# Shaping a minibinder for a YceI-like protein

The target is a lipid/polyisoprenoid-binding YceI-like domain-containing protein from Photobacterium.

Target sequence: MRNLKTLLVAMAFVQAPFASADWMLDNDQSLINFLSIKNASVIETHHFKQLEGTLSDKGKAHVVISLASVATNIDIRDERMRSMLFNTDLFPSALLNADLDLEALETLEIGQTKAVPVQFTLELHGQEQQLETQLQVTKLEGGDILASTLQPVVIDAAKFKLNEGVEALRKVAKLDTIVQSVPVNVQLYFNNSDVAIANEK

Starting minibinder: SNYYTEEEIKEFNEKFDDLTEFILDRAIEKGDSVVVVTKKGKGVSARMAVRIDKKSGEVEEYFPKFTSVEDIDEFKEFLQ

The predicted pose of the binder on its target:
């Protein structure tokens, strides 16, 4: 019974962006990966399997990342990341809120691609940071939207109070180093969607 | 091969549409503001994004996936 309710409850203080959503994130065509750099030169790529989100016609993107869905292809490492790094019992989700260029979205025609700078807020591990990147945004057949990072986002683990968790993982794995600056790549596929609204002013 | 009959797909889609209406009607009754974003898949498959702005000022968001009539019924019960 409780496992079916992991269909999922995510609670967020997000003003207004969801209220006019015209696109829904497609998890199966979306990807958020991050790079773990070990012993200075060994690079592994990990990702999150479960993403949810919306994009409005005003350019408001809201993405929820299930941290428990972390995937490293090693089951015990996934569990350690959940319990020792992210502490998913207390912090189940990372929340990404971005304002995309409204003019670029309004003028984007089917088949057209534009590169846009974006500022976004990331809430992770009880901390919040404002970050920047550059996205390539494409409008696809059917009005779907694909947004991909042209420039990786680099996450400083210490700014999210994740530095101790990274050190704990290093010790358990008996590694010399794990780099605390973490490159992240994002690909978000947004399906054009139906919207229904109750009690909107 | 196709695992579901046309009638099963029709029943699923009707129940999914009924769920959307239930969420909107419940919000009206409670004086909440609600946005429901939906996407139907092929066969017996649908997704929903629900944002509830309660009168209290509390905000709830849900992103359920449905692959059966039972999934629809369970989410409806959860919201009650």
């Amino acid at each position: 019974m409780r496992n079916l309710k992991t269909l999922l409850v995510a609670m967020a203080f997000v003003q207004a962006p969801f209220a006019s959503a015209d696109w829904m994130l497609d998890n199966d065509q979306s990807l958020i990966n991050f790079l773990s750099i070990k012993n200075a030169s060994v690079i592994e790529t990990h990702h999150f399997k479960q993403l949810e989100g919306t994009l409005s016609d005003k350019g408001k993107a809201h993405v929820v990342i299930s941290l428990a869905s972390v995937a490293t292809n090693i089951d015990i490492r996934d569990e350690r990341m959940r319990s020792m790094l992210f502490n998913t019992d207390l912090f189940p989700s990372a929340l990404l809120n971005a304002d995309l260029d409204l003019e670029a979205l309004e003028t984007l025609e089917i088949g057209q691609t534009k590169a846009v700078p974006v500022q976004f807020t990331l809430e992770l591990h009880g901390q919040e940071q404002q970050l920047e990147t550059q996205l390539q945004v494409t409008k696809l057949e059917g009005g779907d939207i694909l947004a991909s990072t042209l420039q990786p986002v680099v996450i400083d683990a210490a700014k999210f109070k994740l530095n101790e968790g990274v050190e704990a993982l290093r010790k358990v794995a008996k590694l010399d180093t794990i780099v605390q600056s973490v490159p992240v790549n994002v690909q978000l596929y947004f399906n054009n969607s139906d919207v229904a609204i109750a009690n909107e002013k | 091969s196709n695992y579901y009959t046309e009638e099963e797909i029709k029943e699923f889609n009707e129940k999914f549409d009924d769920l959307t209406e239930f969420i909107l009607d419940r919000a009206i009754e409670k004086g909440d503001s609600v946005v429901v974003v939906t996407k139907k898949g092929k066969g017996v498959s649908a997704r929903m994004a629900v944002r509830i702005d309660k009168k209290s000022g509390e905000v709830e968001e849900y992103f359920p996936k449905f692959t059966s009539v039972e999934d629809i019924d369970e989410f409806k019960e959860f919201l009650q």

All structures and binding effects described here are predicted by computer, and none has been measured.

## The binder's second strand

Step 1. What does R51->V do? The starting design has no reliable placement on the target, so binder R51 has no contacts to speak of.

Prediction: Predicted affinity rises sharply, and the variant becomes the current lead. V51 only grazes target M11, too little to explain the gain. Valine suits β-strands, so it may help by steadying the binder's own sheet.

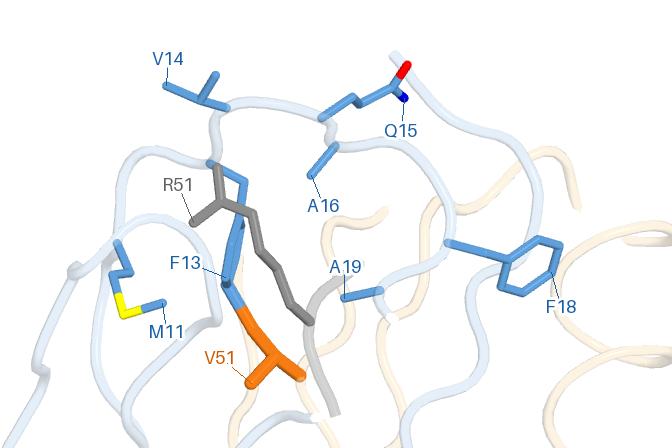
R51->V near target M11, F13 and V14, with the old side chain in gray, the new one in orange and target residues in blue. Here and below, any dashes link polar atoms that lie close in one sampled model; the text goes by what most predictions agree on, which may be fewer bonds.

Step 2. Binder D53 rests against target K201 and forms a salt bridge with it. How does the slightly longer acid of D53->E fare?

Prediction: The substitution ranks higher and is carried forward. The binder shifts on the target, and E53 has no lasting partner there. Any benefit may come from the new placement.

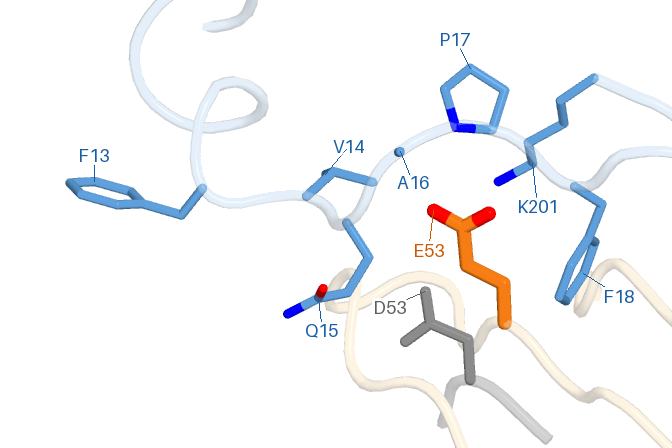
D53->E, with target residues including F13, P17, F18 and K201.

Step 3. Binder M48 only brushes target M24. What happens when M48->E puts a charge there?

Prediction: The variant scores far below the current lead and is dropped. It can no longer be placed reliably on the target. Losing so faint a contact hardly accounts for that, so methionine may have a structural role within the binder.

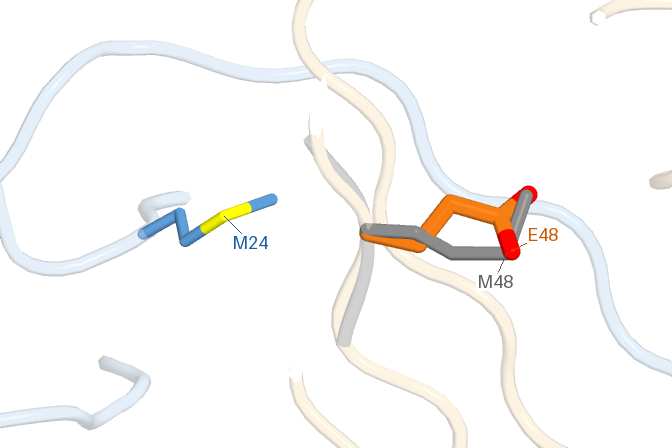
M48->E laid onto the earlier design's pose, beside target M24.

## Where the first and second strands meet the target

Step 4. On the binder's first strand, K39 donates a hydrogen bond to the backbone of target N192. What comes of K39->Y?

Prediction: This is expected to hurt badly, so lysine stays. No dependable complex emerges, perhaps because a large, rigid ring cannot fit where the flexible lysine reaches the target backbone.

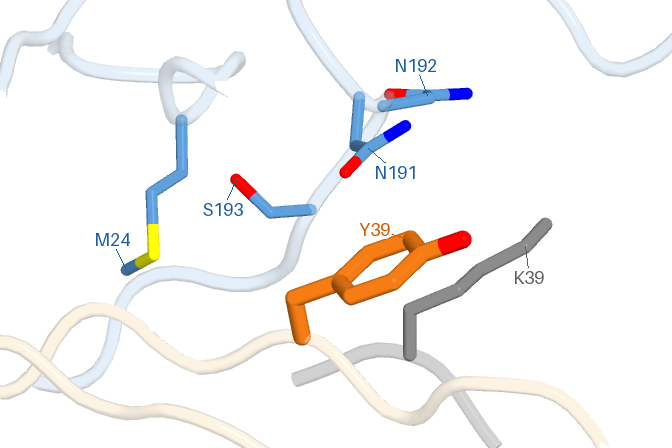
K39->Y, with target M24, N191, N192 and S193.

Step 5. How about M48->L, which keeps a hydrophobic side chain where the binder's methionine grazes target M24?

Prediction: Predicted affinity falls steeply, and M48 is retained. Leucine makes a similarly faint contact, but neighboring binder R47 loses its hydrogen bond to target N191. Methionine's shape may help position that arginine in a way that hydrophobicity alone cannot.

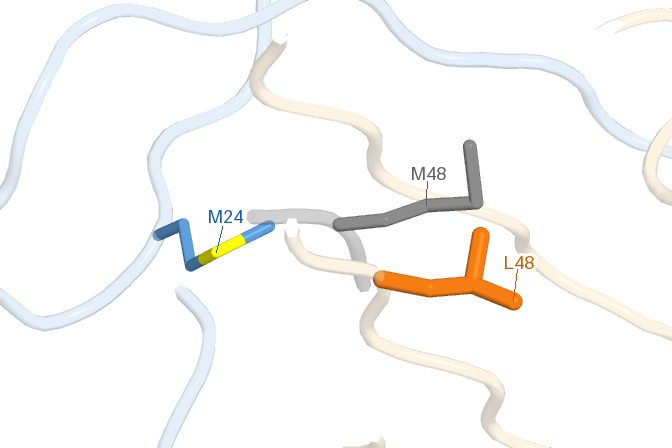
M48->L next to target M24.

Step 6. Binder V37 lies against target M24. What is the effect of V37->N, a polar residue of similar size?

Prediction: It scores above the current lead and takes its place. N37 keeps the contact with target M24 and adds hydrogen bonds to target D22 and S193. The amide probably helps by engaging polar groups that valine cannot bond with.

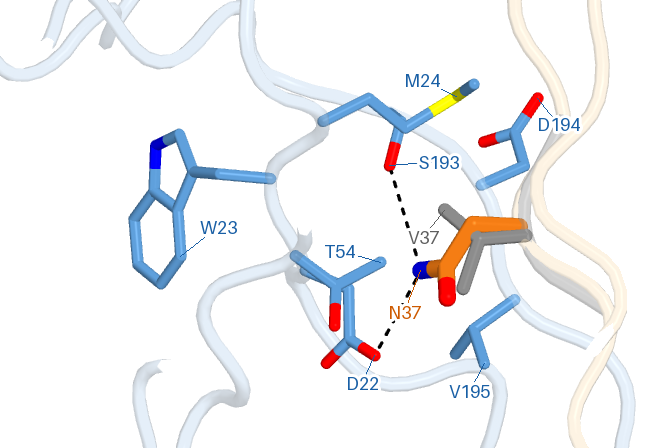
V37->N among target D22, M24, T54 and S193.

Step 7. Binder T38 pairs with target D194 through a hydrogen bond between their backbones. Where does T38->N land?

Prediction: It ranks lower and is set aside. The backbone bond survives, and binder A49 gains contact with target M24, so the contacts do not explain the drop. Asparagine is a poorer strand former than threonine, and here it adds no side-chain bond to the target to compensate.

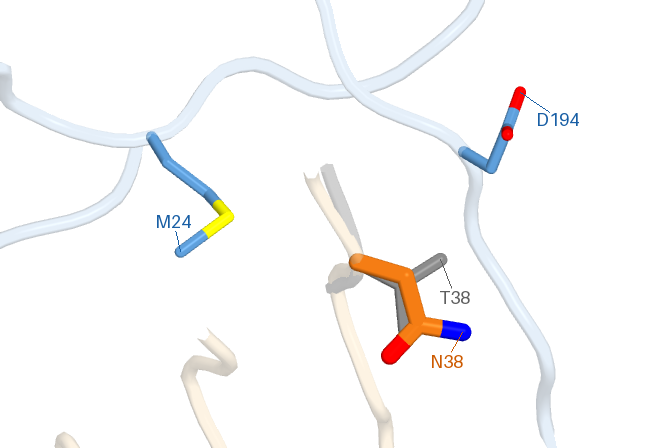
T38->N, with target M24 and D194.

Step 8. What if K39->H replaces the binder lysine that bonds to the backbone of target N192?

Prediction: Predicted affinity is essentially unchanged, and the current lead stands. Histidine gives up the hydrogen bond and leans on target N191 instead. Its ring, smaller than tyrosine's, seems to fit well enough for an even trade.

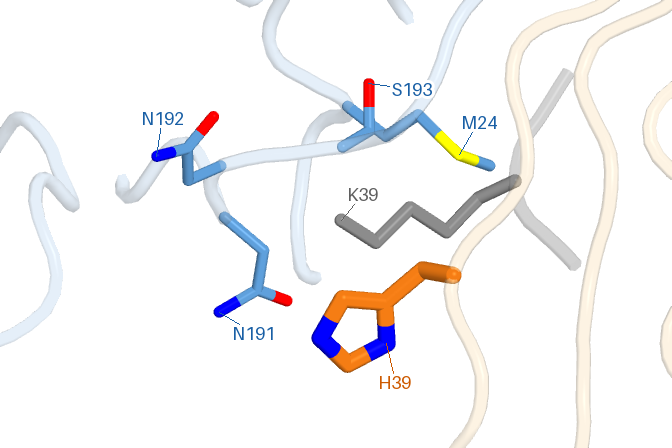
K39->H beside target N191, N192 and S193.

## The target surface around M24, L25 and N191

Step 9. Binder R47 lies across target M24 and forms hydrogen bonds with target N191 and the backbone of target L25. How does R47->W compare?

Prediction: Tryptophan ranks far lower and is not kept. It still contacts target M24, but the arginine's hydrogen bonds vanish. The binder also moves, and its D32 and S33 lose their hydrogen bonds to target N199. A bulky ring here apparently disturbs even the other end of the interface.

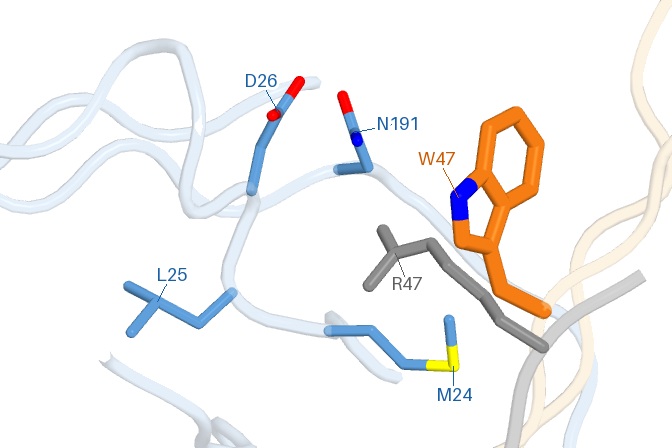
R47->W, with target M24, L25, D26 and N191.

Step 10. And R47->S, which puts a small polar residue in place of the binder's link to target M24, L25 and N191?

Prediction: Predicted affinity falls a long way, so arginine remains. Serine only skims target M24, and the binder changes position. Its hydroxyl is probably too close to the backbone to reach arginine's partners.

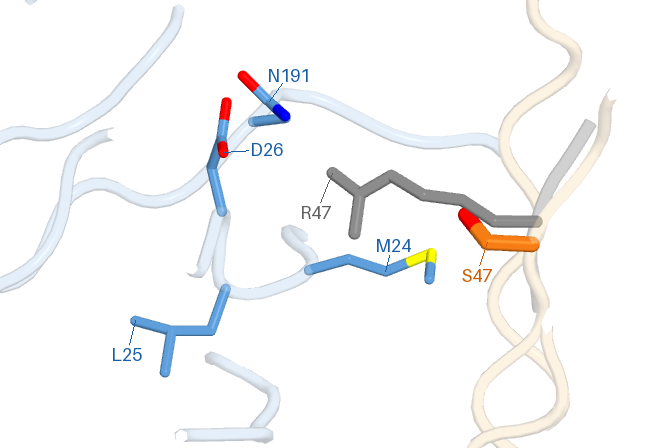
R47->S near target M24, L25, D26 and N191.

## Along the paired strands

Step 11. The backbone of binder V36 is hydrogen-bonded to that of target A196. What does trimming the side chain with V36->A do?

Prediction: The substitution is expected to hurt a great deal and is discarded. A36 pairs with and touches target I197 instead, while binder V34 pairs with target N199 and binder N37 gains packing against target S193. In the binder's helix, L24 leaves target A196 and A198 for N199, and I28 loses target A198. The strands appear to slip by one residue, suggesting that valine helps hold their alignment.

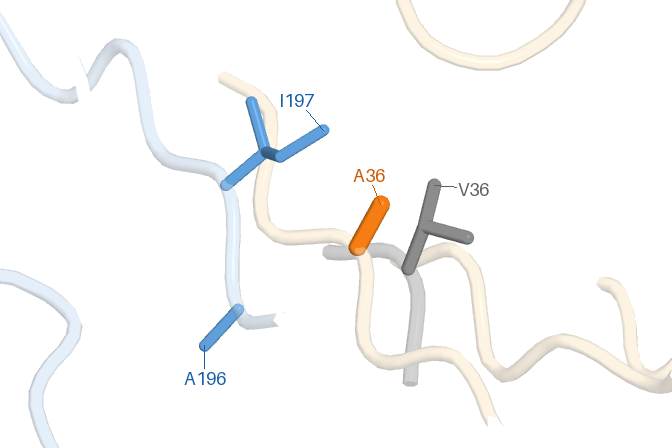
V36->A opposite target A196 and I197.

Step 12. Binder K39 offers a positive amine to the backbone of target N192. What follows when K39->E reverses the charge?

Prediction: The variant scores below the current lead, which keeps its lysine. E39 forms a hydrogen bond with target N191, while binder R47 loses its own bond to that residue. Glutamate may be competing with the arginine or drawing it out of position.

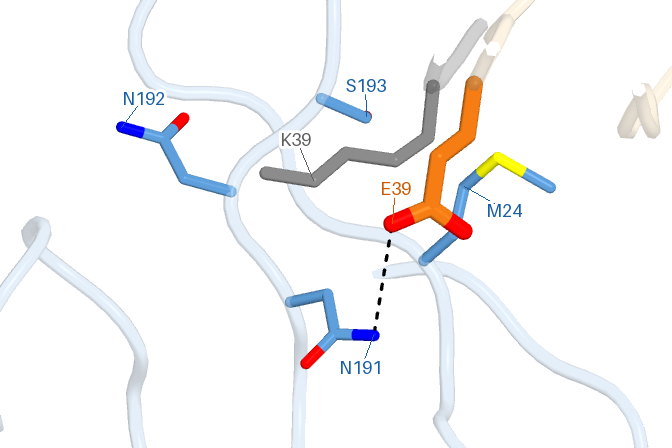
K39->E, with target M24, N191, N192 and S193.

Step 13. T38->S removes a methyl group from the binder residue whose backbone pairs with target D194. How does it rank?

Prediction: It comes out about level, and T38 stays. The backbone bond persists, and binder K39 picks up contact with target N191. The methyl seems dispensable, with either small hydroxyl residue suiting this position better than asparagine.

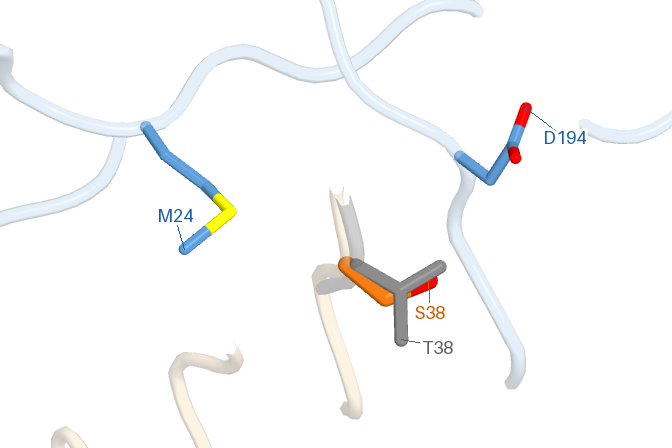
T38->S beside target M24 and D194.

## The side chains flanking target M24

Step 14. What does R47->Y do, setting a ring and a hydroxyl where the binder's arginine meets target M24, L25 and N191?

Prediction: Predicted affinity falls, though less than with tryptophan or serine, and the current lead holds. Tyrosine rests on target M24, as binder A49 now does too. That packing may partly offset the missing hydrogen bonds.

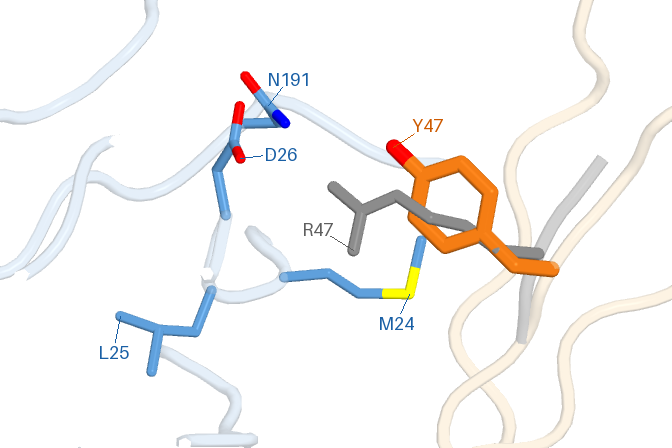
R47->Y among target M24, L25, D26 and N191.

Step 15. Valine is short, nonpolar and at home in strands. What happens when R47->V puts it at the binder position that engages target M24, L25 and N191?

Prediction: It scores far below the current lead and goes no further. The binder finds no reliable placement. Taken together, the substitutions here suggest that this site calls for both arginine's reach and its hydrogen-bonding tip.

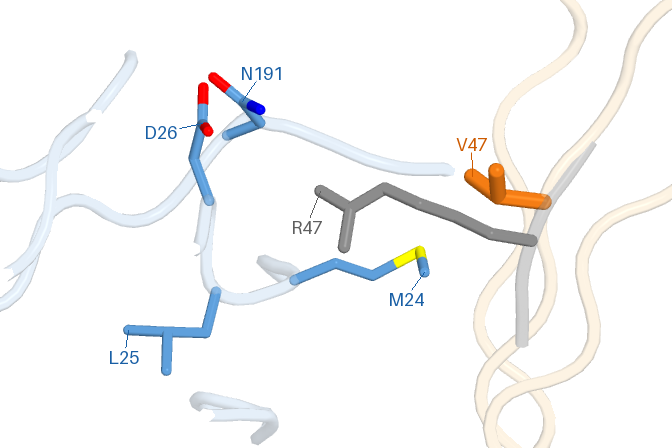
R47->V, with target M24, L25, D26 and N191.

Step 16. Binder N37 bonds to target D22 and S193 while touching target M24. How does the hydrophobic N37->I fare?

Prediction: It ranks much lower, so asparagine is kept. Isoleucine presses against target D22, M24 and T54 without hydrogen bonding. The binder shifts, and its D32 and S33 lose their bonds to target N199. Covering the target's charged D22 with a nonpolar group is probably costly, which also fits asparagine's advantage over valine.

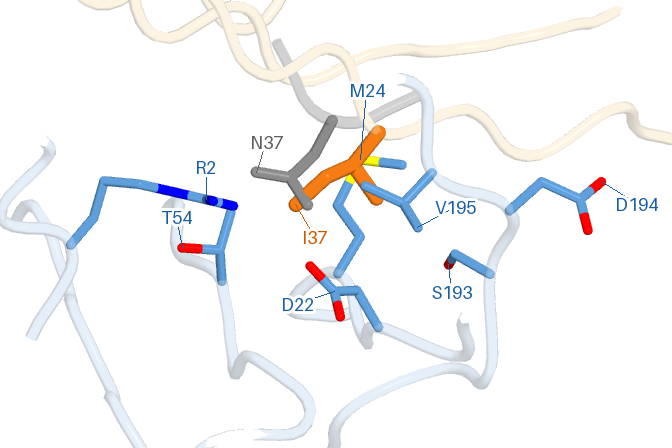
N37->I among target D22, M24, T54 and S193.

## The whole interface

The best design overall comes from step 6. It carries R51->V, D53->E and V37->N, ranks far above the start, and has a confidently predicted interface.

Final sequence: SNYYTEEEIKEFNEKFDDLTEFILDRAIEKGDSVVVNTKKGKGVSARMAVVIEKKSGEVEEYFPKFTSVEDIDEFKEFLQ

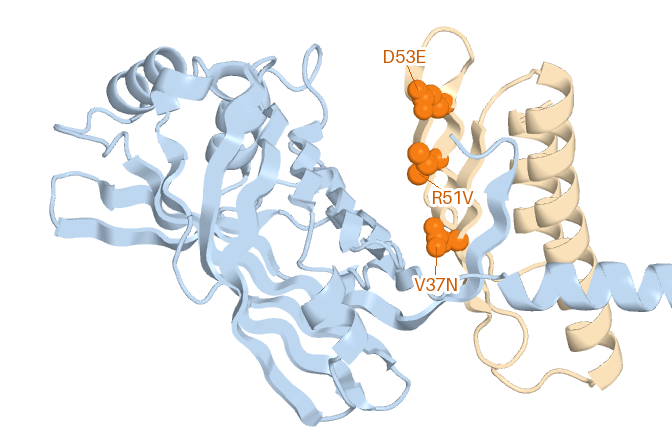
The whole final complex, with the target in pale blue, the binder in pale orange and the side chains that differ from the start as orange spheres.

The predictions favor a binder that extends the target's sheet, with the backbones of binder V34, V36 and T38 pairing with target A198, A196 and D194. Binder L24 and I28 add hydrophobic cover over target A196 to A198, and binder D32 and S33 bond to target N199. Nearby, binder E61 bonds to target H62, and binder F63 sits against target E52, G53 and V64. Of these positions, only 36 and 38 are tested: valine is favored over alanine at 36, and threonine or serine over asparagine at 38.

Around target M24, the favored binder side chains both pack and form hydrogen bonds: asparagine at 37 and arginine at 47. Binder position 39 accepts lysine or histidine. Methionine at 48, valine at 51 and glutamate at 53 are preferred despite little or no direct contact with the target.

The predictions argue against nonpolar residues at binder position 37, tyrosine or glutamate at 39, and every replacement tried for R47 or M48. They also suggest checking the whole interface after each substitution, since a new local contact can come with a slipped strand or a lost hydrogen bond elsewhere.